Student: The target is a DUF5659 domain-containing protein from an Olavius algarvensis spirochete endosymbiont. Its site mixes aromatic, polar and charged side chains, so how can a 93-residue minibinder cover the oily surface without stranding polar groups away from water?

The target sequence is MEPIQTDSIQEHSIRTSDFYEAAYYLSEGIPPEEITCRHLNKNIICDFYFDPRQIGSHQFNYHSSQAIVNLLAFRRSYAEVLTCANQAKREYRKGQKSASYGE

The starting binder is QKLLSKEEVIERQKKFLKNLGKEYSLEEAIERNIYALVYYLVPAPNVSDDDWAEYGQVIRDYALANGSSEEEADEYVRKFAELRKRAEAEAAQ

Computed backbone of the complex, before any changes:
């Protein structure tokens, strides 16, 4: 049995790698606080972090299938999420190439 | 906008867990439910301590049904209560 970390829930941020979730929050005027990347097998996964105080009820509504969006606002927000994710992935890949230079 | 009954919140809480259980580990699905539910409930009017206990019980039951030990399930309920305290303090500012 693995021990349960009492602080495994990030005290200050809501994390998601779901681009539609991130776009929903952005369409409601809530920008991410941070975007990070990590490897999962052969893929690079981007995690978006949001302030729970700004998110309020949106996370509960999103995952309980209760979110309603303006279509054009969501479409613009989704495009912005993709742009941010691509930029974060480029920076992450650059960091990996730098790390491999140690030969 | 619409005020939800306790029963409606529980129905949506269970749907949330079912939806996330398809995409996330058990621990992550529960932790996301804890966060989302606390920040949904703290600003809501007329949520009693008994209601909060029932929402915690949904979390506990879900954890046990999906392979958590009783100790792990109790820890999730403790995390739920602790996050409630933090979110209530934040809202009072």

Tutor: All the structures and outcomes here are computed, not measured. Initially, the binder's first two helices meet the target's helical F60, H63 and S64, while binder E28 and R32 engage target R15 on a strand.

Student: Should R12N, in the binder's first helix, be considered a gain-of-binding edit?

Tutor: Yes, it is predicted to gain binding, and it gives us the new working design. Like arginine, asparagine touches target F60, S64 and Q66 and hydrogen-bonds to Q66. The contacts don't explain the gain, though a shorter side chain may cost less to immobilise.

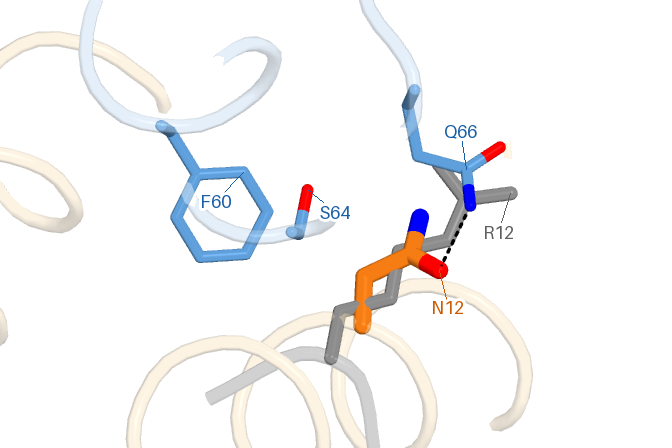
R12N beside target F60, S64 and Q66, with the old side chain gray, the new one orange and target residues blue. These views use one predicted model apiece and draw its polar contacts as dashes; the discussion ignores those that don't recur across predictions.

Student: Does V9P, in the same helix, increase binding, decrease it or leave it unchanged?

Tutor: Predicted binding decreases sharply. Valine rests against target F60, which proline only grazes. Binder R32 also loses its hydrogen bond to the target's R15 backbone, and binder Y39 leaves target R53. Proline lacks a backbone amide hydrogen and may distort the helix.

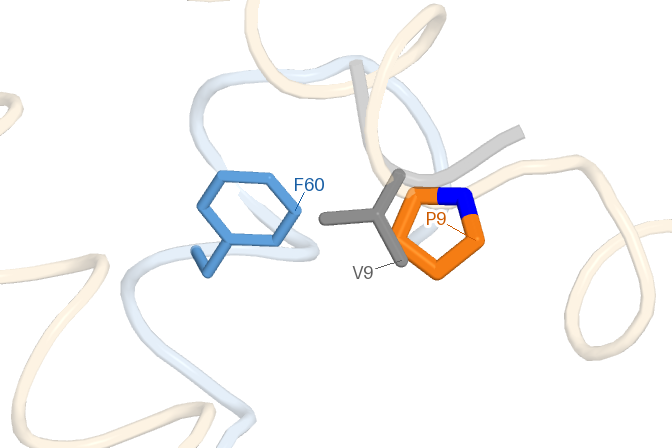
V9P beside target F60.

Student: Is Q13W enhancing, neutral or detrimental for affinity?

Tutor: Detrimental, by prediction. Glutamine in the first helix lies against target F60, but tryptophan hardly reaches it, and the binder shifts. Contacts form elsewhere, including a hydrogen bond from binder E31 to target H12, while binder N12 loses its packing against F60 and Q66. The large ring probably doesn't fit.

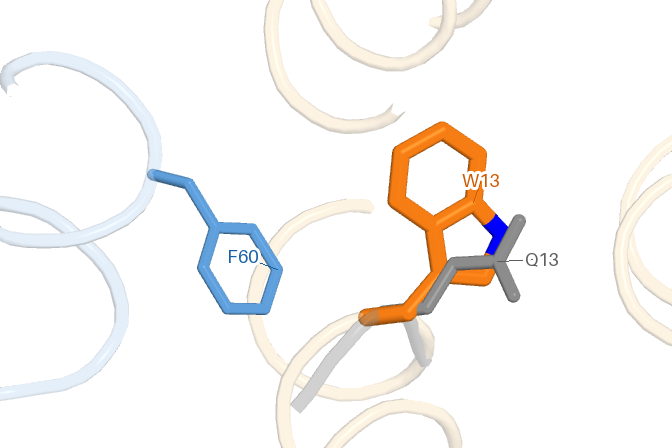
Q13W near target F60, with the old binder overlaid on the new pose.

Student: Is L37A, in the second helix, harmful or helpful?

Tutor: Very harmful, the prediction suggests. Leucine contacts target F60, and with alanine the binder has no reliable placement. A lone methyl group may leave a gap beside the ring.

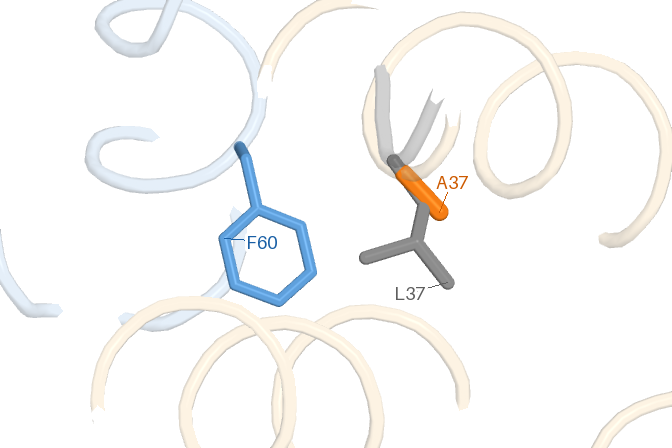
L37A near target F60, with the variant overlaid on the earlier pose.

Student: How do F16W, R32N and Y39H together affect the bound state?

Tutor: The modelled bound state is destabilised. In a shifted pose, binder W16 keeps target F60 and H63, trades S64 for Q59 and hydrogen-bonds to H63. Binder N32 lacks arginine's bond to the R15 backbone, and H39 touches target G56 instead of P52 and R53. Binder N12 and Q13 both leave F60. No single edit can be blamed.

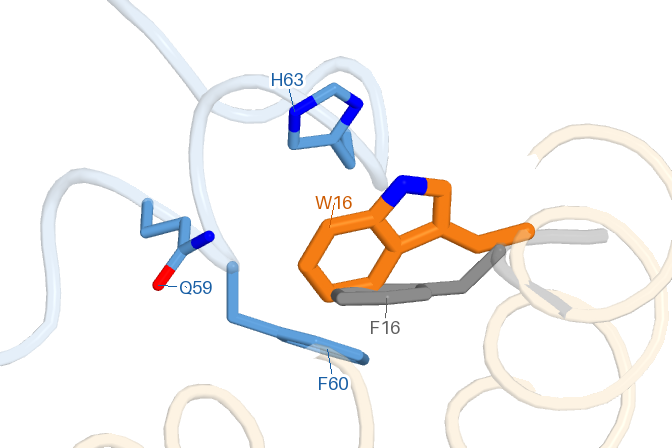
F16W with target Q59, F60 and H63, the old binder overlaid on the new pose.

Student: Would L37Y count as a gain of binding?

Tutor: No, the predicted loss is large. Leucine's contact with target F60 gives way to an uncertain pose. Since both alanine and tyrosine fare badly, the position seems to need a particular size and shape.

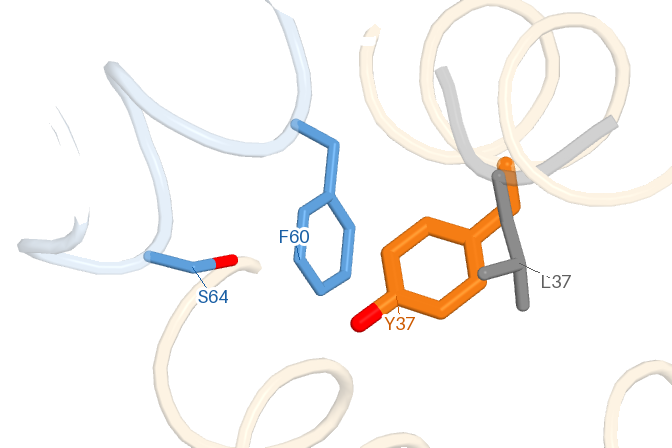
L37Y with target F60 and S64.

Student: How would you classify the effect of Q13R on binding?

Tutor: Greatly decreased, in the model. Glutamine touches target F60, but with arginine no dependable complex emerges. Arginine can stack on aromatic rings, yet its length or charge may be hard to accommodate here.

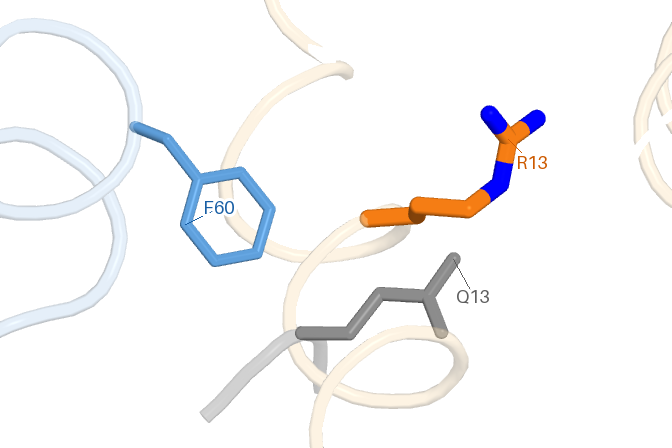
Q13R beside target F60.

Student: And is Q13F enhancing, neutral or detrimental?

Tutor: It is expected to be strongly detrimental, again leaving the pose unresolved. Tryptophan, arginine and phenylalanine are all bulkier than glutamine, which suggests limited room beside target F60, even for another aromatic ring.

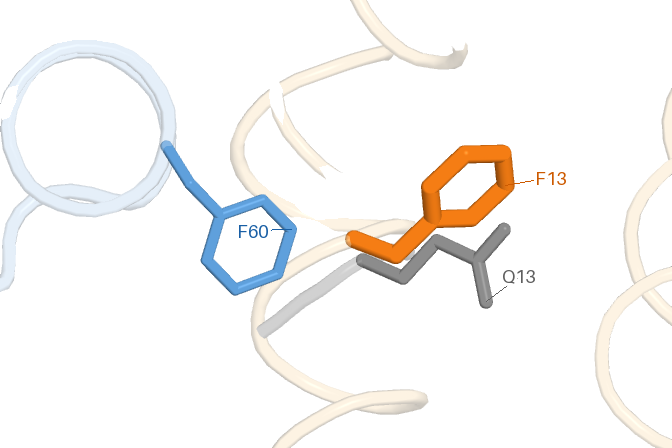
Q13F near target F60, with the variant overlaid on the earlier pose.

Student: Does Y35T, in the second helix, help or harm?

Tutor: It helps, according to the prediction, and joins R12N in the working design. Tyrosine only brushes target E11 and H12, and threonine only brushes I14 and Q59. Such faint contacts don't explain the gain, although shedding a poorly used ring may ease the approach.

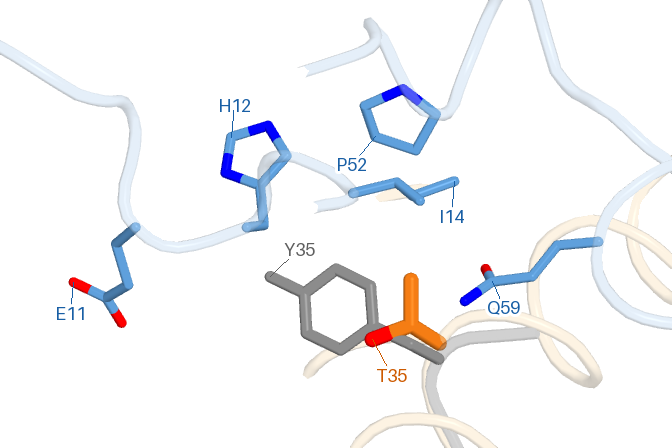
Y35T with target E11, H12, I14, P52 and Q59.

Student: What do N12F, L20A and E27D do to the bound state?

Tutor: They are predicted to destabilise it. Binder F12 keeps target F60, S64 and Q66 but cannot make asparagine's hydrogen bond. A20 loses leucine's contact with target H63, and position 27 makes no lasting contact either way. Binder L83 gains target H12, while Q13 leaves F60. Any of these losses could contribute.

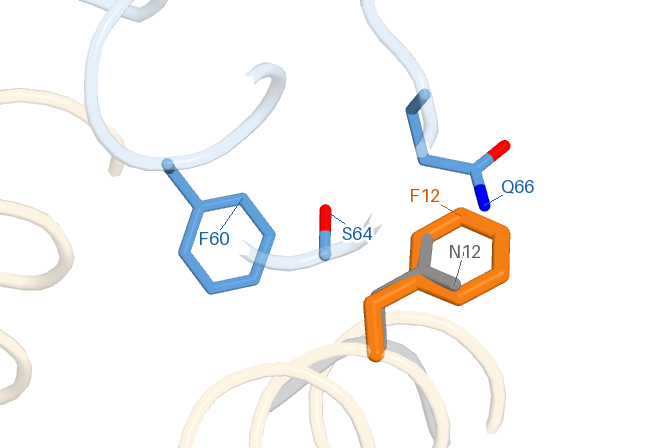
N12F with target F60, S64 and Q66.

Student: Is a design with N12S, A36S and E90D a gain-of-binding variant?

Tutor: No, its computed binding is much weaker. Binder S12 retains target F60 and the bond to Q66, but loses packing against S64 and Q66. S36 keeps alanine's partners, target Q59 and F60, while bringing a hydroxyl near the ring. In the fourth helix, D90 scarcely reaches target R53, which glutamate touches. Shorter reach and buried polarity are both plausible costs.

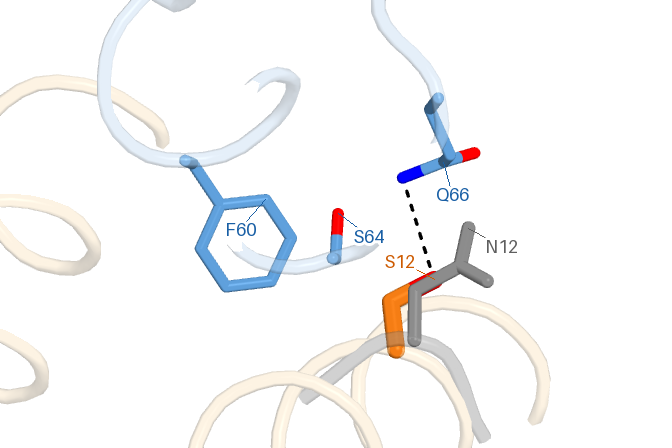
N12S with target F60, S64 and Q66.

Student: With Y39V, Y40M and R86V, is binding increased, decreased or unchanged?

Tutor: Increased, the model says, and all three enter the working design. Binder V39 keeps target P52 and G56 and exchanges R53 for I55, a natural hydrophobic partner. Flexible M40 retains tyrosine's contacts with target S57 and F60.

In the fourth helix, V86 meets the target's loop residues D7 and S8, whereas arginine only skims H12. Binder L83 gains target I9 and H12, and E90 hydrogen-bonds to the I9 backbone, although N12 loses its bond to Q66. Smaller side chains may let this helix settle closer, but the credit belongs to the set.

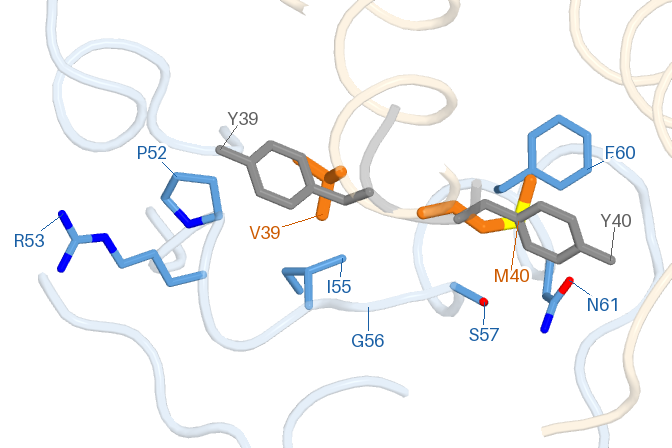
Y39V and Y40M with target P52, R53, I55, G56, S57, F60 and N61.

Student: How would you class N12K, A36L and L37M for interface affinity?

Tutor: Severely detrimental, as predicted. The original residues all touch target F60, and with these replacements the binder finds no convincing position. Crowding around the ring is plausible, but the three effects can't be separated.

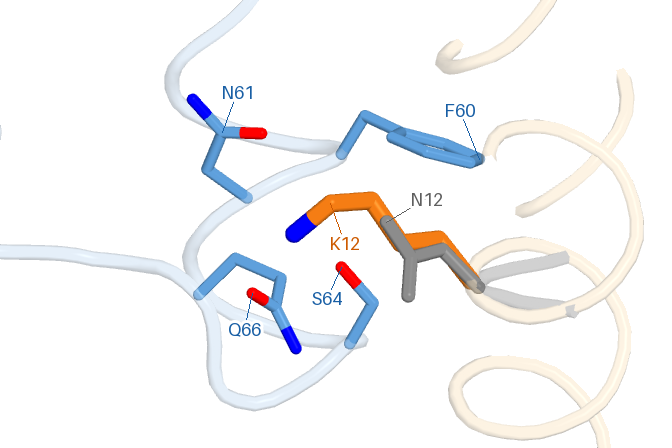
N12K with target F60, N61, S64 and Q66, the variant overlaid on the earlier pose.

Student: Is L3P harmful or helpful?

Tutor: Neither, apparently: predicted binding is about the same, so the edit isn't kept. Neither residue makes steady contact with the target, and this binder loop probably accepts proline more readily than a helix does.

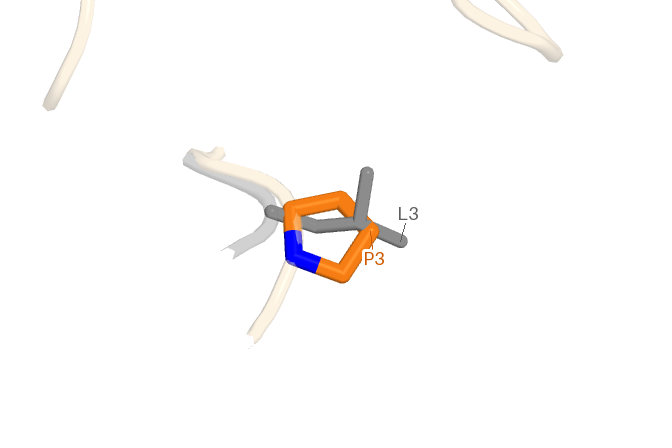
L3P, with no target residue near enough to draw.

Student: How does the bound state respond to L3P with K15Q and D50E?

Tutor: It is essentially unaltered in the model, and the working design stays. Binder Q15 touches target S64 just as lysine does, so the charge seems dispensable. Position 3 and position 50, in the third helix, remain out of steady contact.

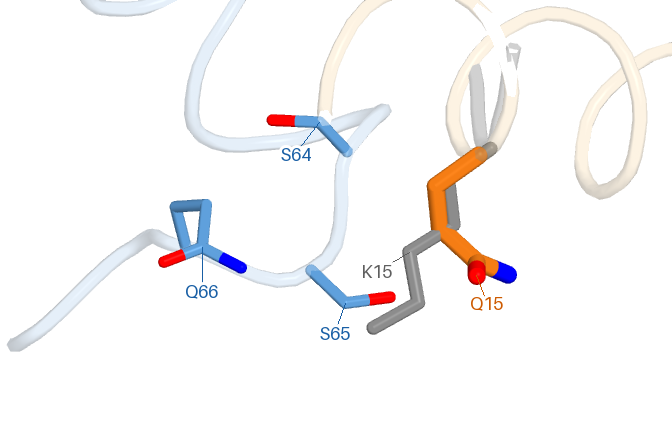
K15Q with target S64, S65 and Q66.

Student: Do K15Y, T35W and M40T give a gain of binding?

Tutor: No, a large loss is predicted, with no trustworthy pose. Beforehand, binder K15 meets target S64, T35 lightly touches H12, I14 and Q59, and M40 lies against S57 and F60. Added rings may crowd the interface, or threonine may cover F60 poorly; this design can't tell us which.

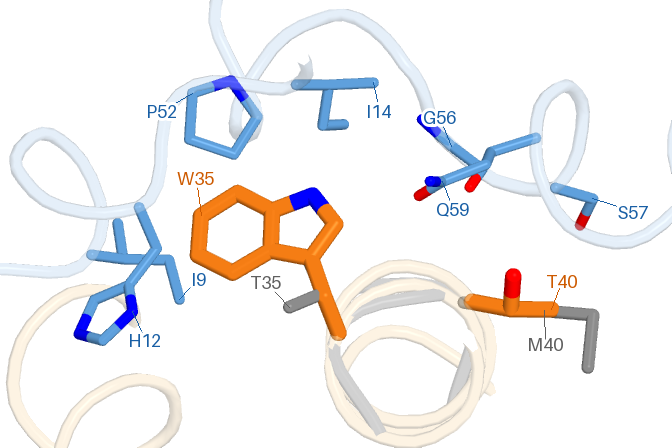
T35W and M40T with target I9, H12, I14, P52, G56, S57 and Q59, the variant overlaid on the earlier pose.

Student: Which way, if any, does F16T move binding?

Tutor: Predicted binding decreases. Phenylalanine in the first helix spans target F60, H63 and S64, while threonine reaches only H63. Binder N19 also loses its hydrogen bond to target S65. The ring's broad face probably provides coverage that threonine can't.

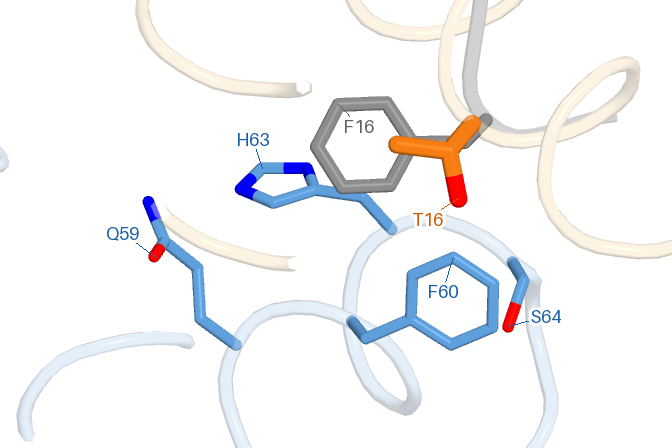
F16T with target Q59, F60, H63 and S64.

Student: Is L37H enhancing, neutral or detrimental?

Tutor: Strongly detrimental in the prediction, with no secure pose. Histidine is flat and polar, so it probably cannot reproduce leucine's oily fit against target F60.

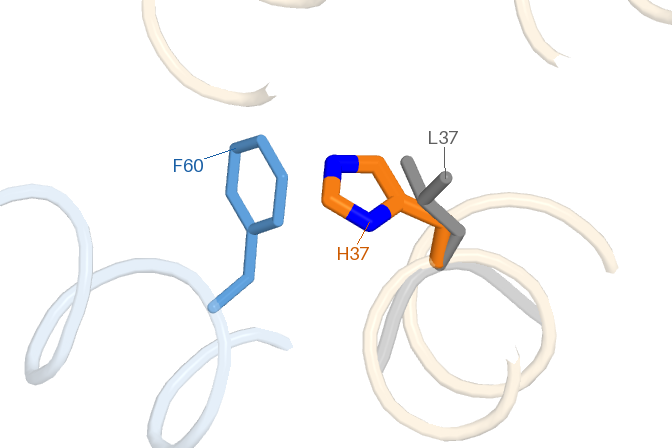
L37H near target F60, with the variant overlaid on the earlier pose.

Student: Which design is best overall?

Tutor: The one carrying R12N, Y35T, Y39V, Y40M and R86V. It is predicted to bind far better than the start, with a confidently modelled interface.

Its sequence is QKLLSKEEVIENQKKFLKNLGKEYSLEEAIERNITALVVMLVPAPNVSDDDWAEYGQVIRDYALANGSSEEEADEYVRKFAELRKVAEAEAAQ

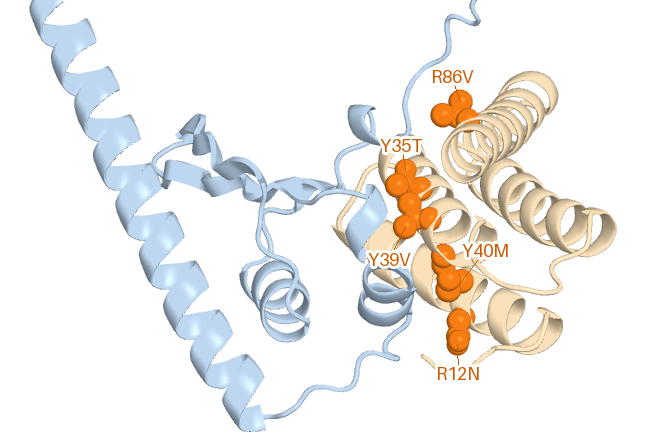
The final complex, with the target pale blue, the binder pale orange and side chains that differ from the start as orange spheres.

Student: So what does this target want from a binder?

Tutor: The predictions favor a close fit around target F60. On the binder, that means leucine at 37, phenylalanine at 16 and modest, neutral amides at 12 and 13. Small A36 and flexible M40 complete the enclosure, though neither is tested alone.

Around that centre, the best design has compact T35, and hydrophobic V39 against target P52 and I55. Binder L20 and N19 meet target H63, and binder E28 and R32 hold target R15. Binder L83, V86 and E90 cover the target's stretch from D7 to H12, with E90 also forming a salt bridge to R53. Binder positions 3, 15 and 50 appear to tolerate the changes tried.

The predictions argue against proline at binder position 9, extra bulk at 13, a small side chain at 16, and shrinking L37 or replacing it with a polar ring.